The target is an MD-2-related lipid-recognition domain-containing protein from a viral metagenome, and our sequence may be just one domain of it. The site is a stretch of strands and loops rich in aromatic and aliphatic side chains, with a charged helical segment alongside.

The target sequence: MIPALFFLFITSCYAYPTTVPNHTLSGTTVCSSASALAKNLIVTLSTDTPTKGENVSTIFDFDLDVPITGGTAYYSATLNGFPYSSRAPLCDETLKSGDPCPLLVGHHHQVSTSENTVSGKLVVKITWNDPSGAEILCTQITTKTA

The starting binder, a 76-residue minibinder: SPLMDELKRKAREYAYDKEKAKAFKKELEDMLKELRKQAKDNPDDEELQALIKLVEQIISFLTMALPGGRGPFSHN

Predicted starting complex, target first:
């Protein structure tokens, strides 16, 4: 079994230009604790109501005060009430989002794009931990398809 | 219904076994075609409609669990 879930980058929502259509904070929740290593986390979706076959982009924007050299991404998903969980090496996920490890101090913008191949209500909780088990971030993403 | 409970149980169990998930998805796709034919003849059968909805939901769930089929978080 290969746990393979992506996570994603965000355009900063406090500076939303009027010319950035199709990106929304709707369908996202930040669940990070106050001690989480990623600060000021903003998660945006290109849509929270994708059609089947539509590409969906998920965007993570956050700040680091310490570098991240590794860790694990955990995915806990429910589709139409059916749970599925997986995990992947964090640096594999960040590489696919265009932000390879090590994640240096400063601002990070990560974008993951994939095709929506499912129907129904999808809820995914994404948690990143560093190698010591410290929380990097926590977010929950909800999409509904027709 | 005992059939619906069994389908839910299989969905949850087989999601982590790629060969069983693939086979069960195929079985459900065939079942769905037959159920839709029956629904045309029985448009007011609420139990039949609930079963069709469940089968559709499980097919989508197994699609997410199989490689290359996970909604916006799919990854290969």
């Amino acid at each position: 079994m290969i746990p393979a879930l992506f996570f994603l980058f965000i355009t900063s929502c406090y500076a939303y230009p009027t010319t950035v259509p199709n990106h929304t904070l709707s369908g996202t929740t930040v669940c990070s604790s106050a001690s989480a290593l990623a600060k000021n986390l903003i998660v945006t979706l290109s849509t929270d109501t994708p059609t089947k076959g539509e590409n969906v982009s998920t965007i993570f924007d956050f700040d680091l005060d310490v570098p991240i050299t590794g860790g694990t991404a955990y995915y806990s998903a429910t589709l139409n009430g059916f749970p599925y969980s997986s995990r992947a090496p964090l640096c594999d996920e960040t590489l696919k989002s265009g932000d390879p490890c090590p994640l240096l101090v400063g601002h990070h913008h990560q974008v993951s794009t994939s095709e929506n191949t499912v129907s129904g209500k999808l809820v995914v909780k994404i948690t990143w931990n560093d190698p010591s088990g410290a929380e990097i971030l926590c977010t929950q993403i909800t999409t509904k398809t027709a | 219904s005992p059939l619906m409970d069994e389908l839910k149980r299989k969905a949850r169990e087989y999601a982590y076994d790629k060969e069983k998930a693939k086979a069960f998805k195929k079985e459900l796709e065939d079942m769905l075609k037959e159920l839709r034919k029956q629904a045309k003849d029985n448009p007011d059968d609420e139990e039949l409609q609930a079963l069709i909805k469940l089968v559709e939901q499980i097919i989508s769930f197994l699609t997410m669990a199989l490689p290359g089929g996970r909604g916006p978080f799919s990854h290969n």

All the structures are computed, and every verdict on binding is a prediction drawn from a modeled interface, with nothing measured.

At the start, the binder's first and third helices gather around target F82 and Y84, while its tail loop reaches toward target V124 and I126. We compare each variant with the incumbent, the best design so far.

We begin with A11Q and A65E, at binder alanines that rest on target F82 and Y84, respectively. The pair is predicted to be severely damaging, and no reliable pose emerges. Longer polar side chains may fit poorly against these rings, though either substitution could be responsible.

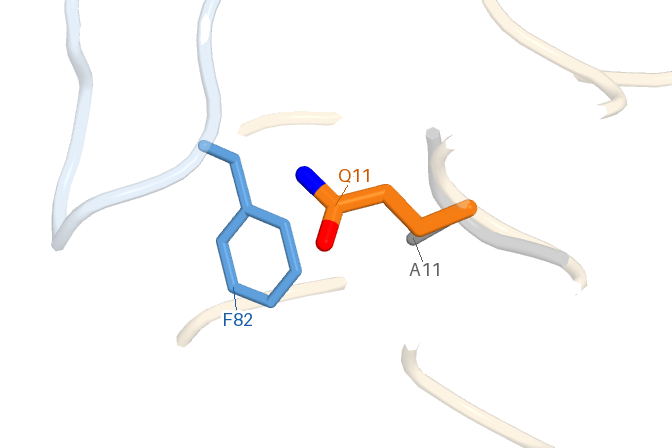
Binder A11Q beside target F82, with the old side chain in gray, the new one in orange and the target's residues in blue. Each close-up shows one of several predicted models, with close polar atoms joined by dashes; some don't hold up in repeat predictions, and the text doesn't count them.

In the tail, we try S74N and N76I. The serine has no steady partner, and the asparagine only grazes target K96. The pair is predicted to be tolerated, and the incumbent stays. Binder N74 brushes target S114, while I76 lies against target T58 and I126 and forms a backbone hydrogen bond with target Y75. These added contacts bring no clear gain.

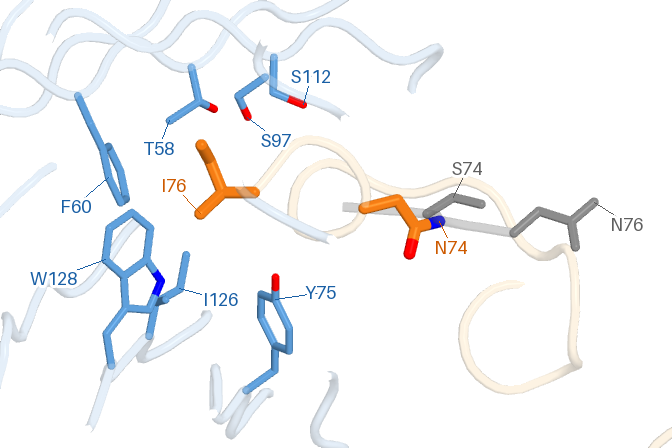
Binder N76I and S74N, with target T58, Y75, S112 and I126.

Next come A11E, at the alanine facing target F82, and S60F, at a serine that hydrogen-bonds to the backbone of target S119. The predicted effect is strongly negative, with no dependable pose. Phenylalanine cannot make the serine's bond, and glutamate brings charge to a nonpolar contact, so both are plausible causes.

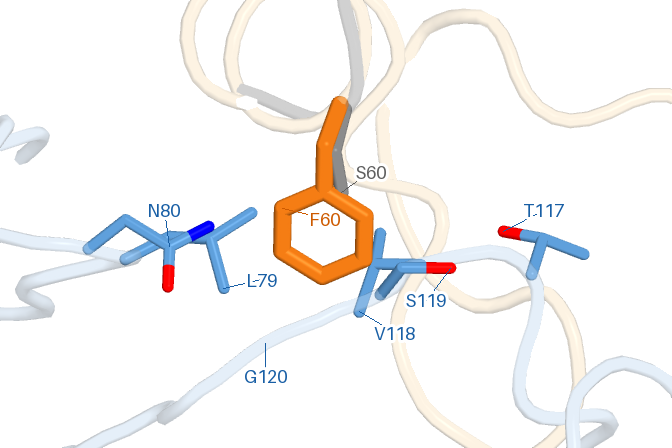
Binder S60F near target L79, N80, V118 and S119.

Now consider F61V with F73Y. Binder F61 spans target L79, F82, P83 and Y84, and F73 sits against target V124, I126 and I141. This variant is predicted to be highly damaging and cannot be placed with confidence. Valine may be too short to cover the surface that F61 did, but two aromatics have changed at once.

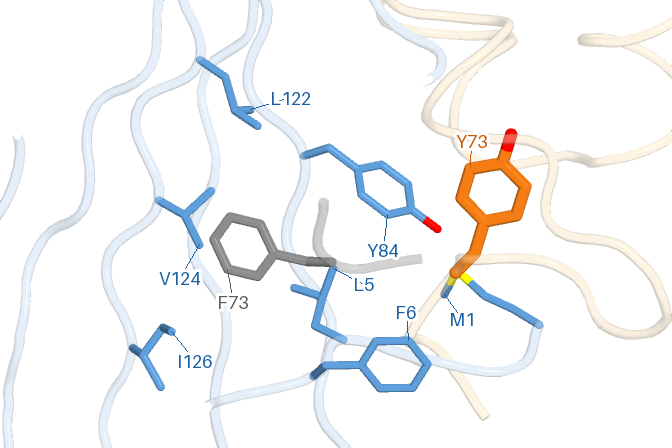
Binder F73Y among target Y84, L122, V124 and I126.

Take F73Y alone, adding a hydroxyl to the ring that meets target V124, I126 and I141. It is predicted to be tolerated, without displacing the incumbent. The tyrosine now contacts target Y75, L122 and V124, apparently keeping a comparable nonpolar seat. That points to F61V as the main trouble in the previous pair.

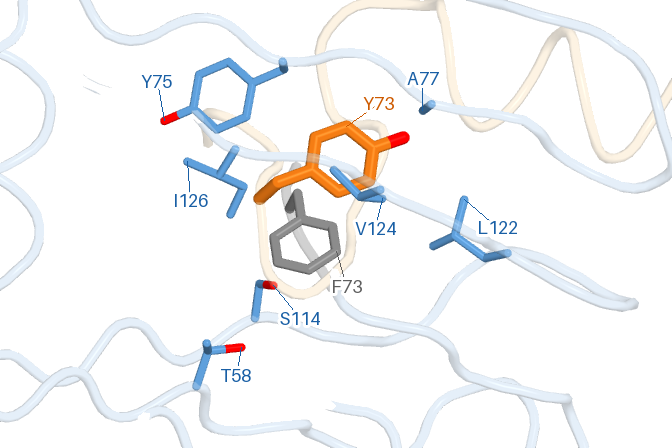
Binder F73Y with target Y75, L122, V124 and I126.

L54R replaces a leucine lying on target F82, and R70Q an arginine in faint contact with target E115 and T117. Their predicted effect is sharply negative, leaving no trustworthy pose. Putting charge into the cluster around F82 seems the likelier problem, although R70Q is never tested separately.

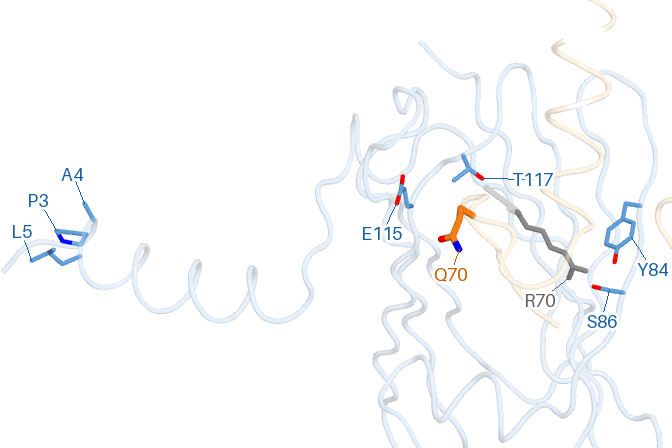
Binder R70Q near target Y84, S86, E115 and T117.

A15M lengthens a side chain in the binder's first helix that touches target Y84. It is predicted to be very damaging, and no convincing complex forms. Perhaps the helix lies too close to the ring to admit methionine.

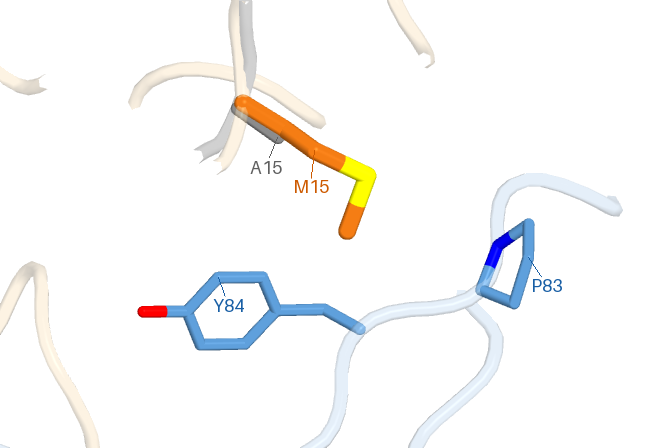
Binder A15M beside target P83 and Y84.

A15G instead removes the methyl group that meets target Y84. The predicted effect is again strongly negative, with the pose unresolved. Glycine gives up a contact and tends to loosen helices. Together, the two variants suggest that this position needs something small that still supports the helix.

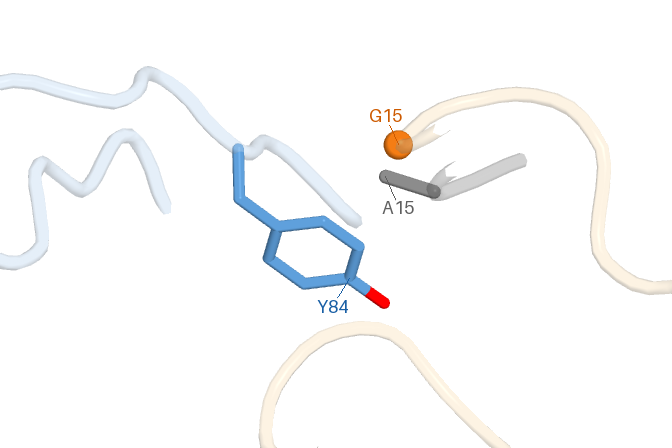
Binder A15G facing target Y84.

We turn to M64F with F73Y. The methionine touches target L79 and V118, and the phenylalanine target V124, I126 and I141. The pair is predicted to be advantageous, and both substitutions enter the incumbent. Binder F64 keeps the methionine's partners and adds target A77 and L122, while Y73 only skims target T58, Y75 and I126. The pose shifts: binder S74 meets target Y75, binder H75 meets target S112, and binder P72 leaves target L122. Since F73Y alone was neutral, the gain probably comes from F64 filling the hydrophobic patch more fully.

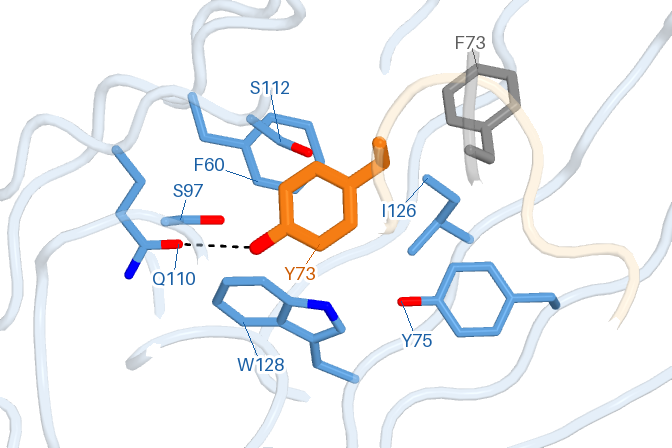
Binder F73Y with target Y75, S112, I126 and W128.

F61L puts an aliphatic side chain in place of the ring spanning target L79, F82, P83 and Y84. It is predicted to be severely damaging, and no reliable pose remains. Hydrophobicity alone appears insufficient here; the ring's broad, flat face probably matters.

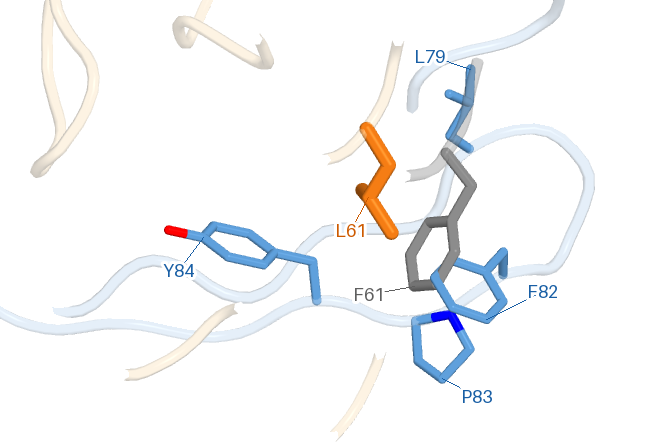
Binder F61L among target L79, F82, P83 and Y84.

Y16V and S60Y alter two residues that hydrogen-bond to the target's backbone, Y16 at target S85 and S60 at target S119. Binder Y16 also leans on target Y84. The predicted effect is heavily negative, with no credible placement. Valine cannot make the first bond and tyrosine may be too long for the second, but we cannot divide the blame.

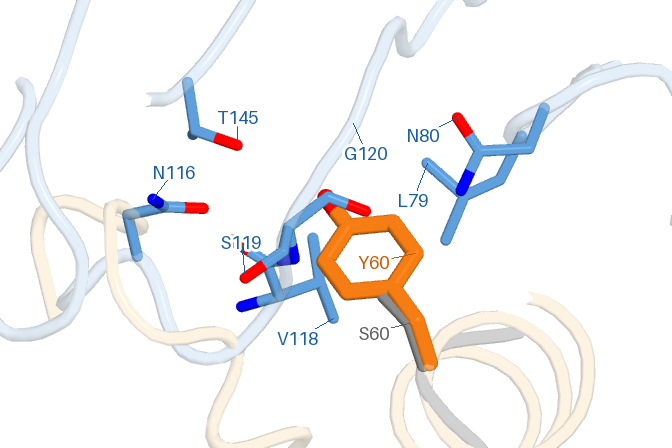
Binder S60Y near target L79, N80, V118 and S119.

In the third helix, Q57R changes the neighbor of target N80, and I58T a residue resting on target F82. Together they are predicted to be highly damaging, and the binder finds no dependable pose. Threonine may weaken the nonpolar shell around F82, or arginine may suit N80 poorly.

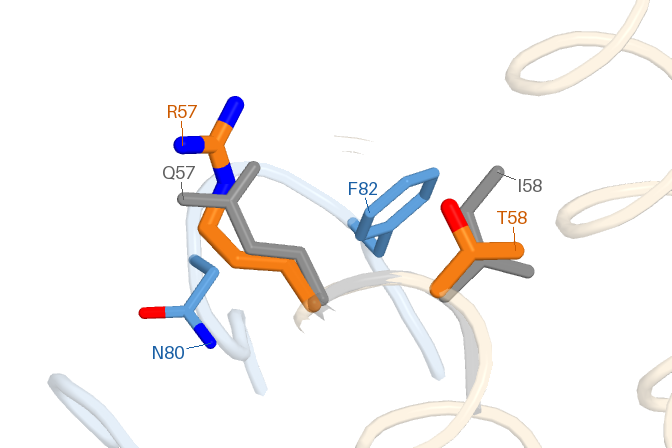
Binder Q57R and I58T beside target N80 and F82.

F64L shrinks the side chain covering target A77, L79, V118 and L122, while S74W enlarges one touching target Y75. The predicted effect is negative. Binder L64 retains only target L79 and V118. Binder W74 spreads across target Y75, A77, Y84 and V124, and binder R70 gains a backbone hydrogen bond to target T117. Those additions may fail to repay the loss of the ring at 64, though the tryptophan could carry its own cost.

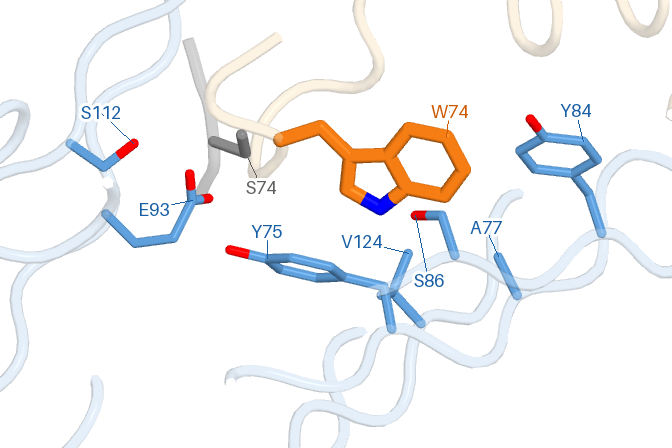
Binder S74W with target Y75, A77, Y84 and V124.

A65V adds two methyl groups to the alanine against target Y84. It is predicted to be advantageous and joins the incumbent. The valine has the same partner, so the contacts alone don't explain the gain; a snugger fit on the ring is a reasonable guess.

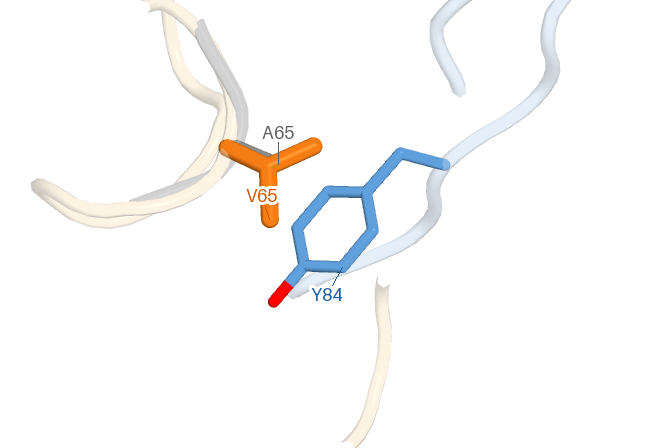
Binder A65V against target Y84.

Next we pair I58W with P72A. The isoleucine touches target F82, while the proline now contacts target V56 and S114, with a backbone hydrogen bond to the latter. The variant is predicted to be very damaging and yields no convincing complex. Tryptophan could crowd F82, and losing proline could slacken the tail.

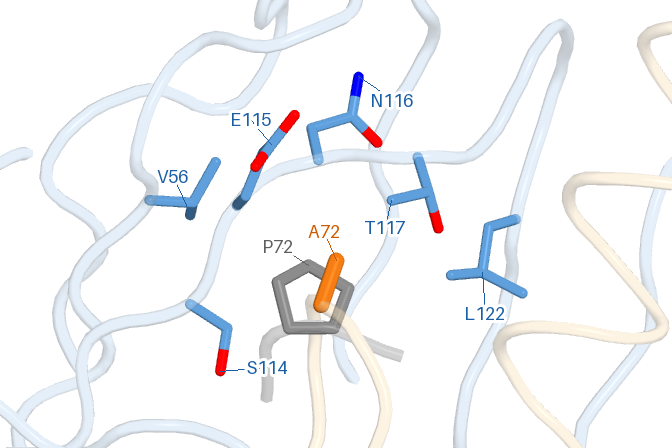
Binder P72A near target V56, S114, T117 and L122.

F61D places a carboxylate where the ring meets target L79, F82, P83 and Y84. The predicted effect is strongly negative, with no trustworthy pose. Like valine and leucine, aspartate lacks the aromatic surface, and burying its charge would probably add to the cost.

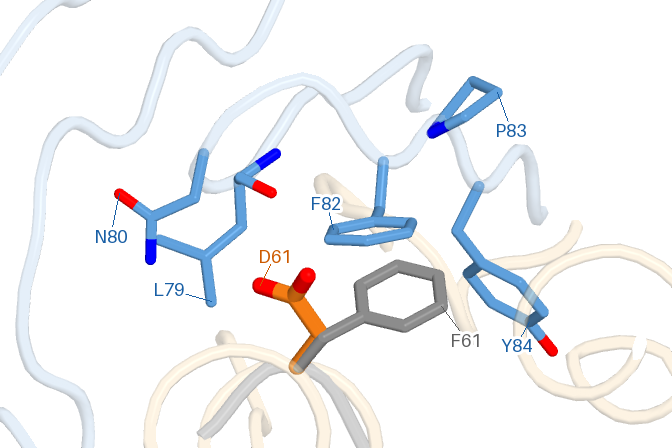
Binder F61D among target L79, F82, P83 and Y84.

Q57D shortens the residue beside target N80 and makes it acidic. With it comes H75A, removing a histidine that now hydrogen-bonds to target Q110 and touches target S112. The pair is predicted to be advantageous, and both are carried forward. Binder D57 stays against target N80, binder A75 settles on target K96, and binder R12 loses a contact with target P83. These contacts offer no clear explanation, and neither substitution can claim the credit alone.

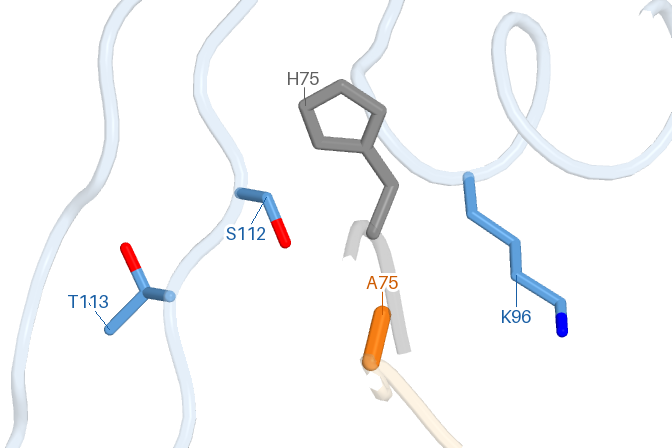
Binder H75A with target K96, S112 and T113.

V65K swaps the valine on target Y84 for lysine, and A75H restores histidine in place of the alanine on target K96. This combination is predicted to be damaging. Binder K65 leaves Y84 and only brushes target E115, T117 and L122, while H75 finds no steady partner. The pose shifts, bringing binder R12 onto target P83, binder S60 onto target V118, and binder T63 into a backbone hydrogen bond with target T117. Losing the nonpolar contact on Y84 is a plausible cause, though the histidine may contribute.

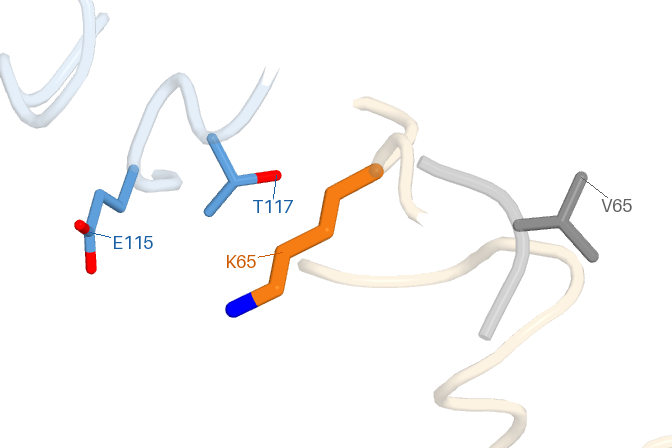
Binder V65K near target E115 and T117.

The best design overall therefore carries Q57D, M64F, A65V, F73Y and H75A. It is predicted to be far better than the start, with a confidently modeled interface.

Its sequence: SPLMDELKRKAREYAYDKEKAKAFKKELEDMLKELRKQAKDNPDDEELQALIKLVEDIISFLTFVLPGGRGPYSAN

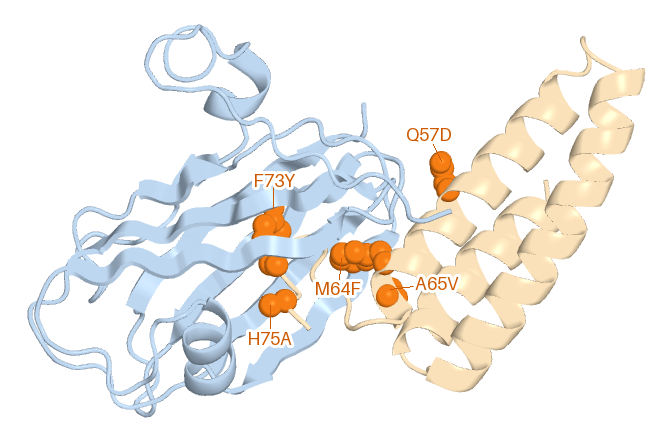
The final complex, with the target in pale blue, the binder in pale orange and the side chains that differ from the start as orange spheres.

So what does this target want? The predictions favor a close, largely nonpolar fit around target F82 and Y84. Binder F61 is central and seems to need its ring, with A11, L54, I58, K8 and R12 surrounding F82. Against Y84, they favor alanine at binder 15 and valine at 65, and beside target A77, L79 and L122, phenylalanine at 64. Binder Y16 and S60 supply hydrogen bonds to the target's backbone that look worth preserving, although neither was changed alone.

The tail appears more forgiving. Binder 73 accepts phenylalanine or tyrosine, ending up against target V124, I126 and I141. Binder P72 rests on target V56, and binder R70 forms a salt bridge with target E93, despite the like charge of target K96 nearby. Alanine at binder 75 and aspartate at 57 are favored as a pair.

The predictions argue against replacing the ring at 61 or making 15 larger or smaller. More tentatively, since those substitutions came in pairs, they disfavor bulk at 60 and new polar or charged side chains at 11, 54, 58 and 65, where the binder presses on the target's aromatic rings.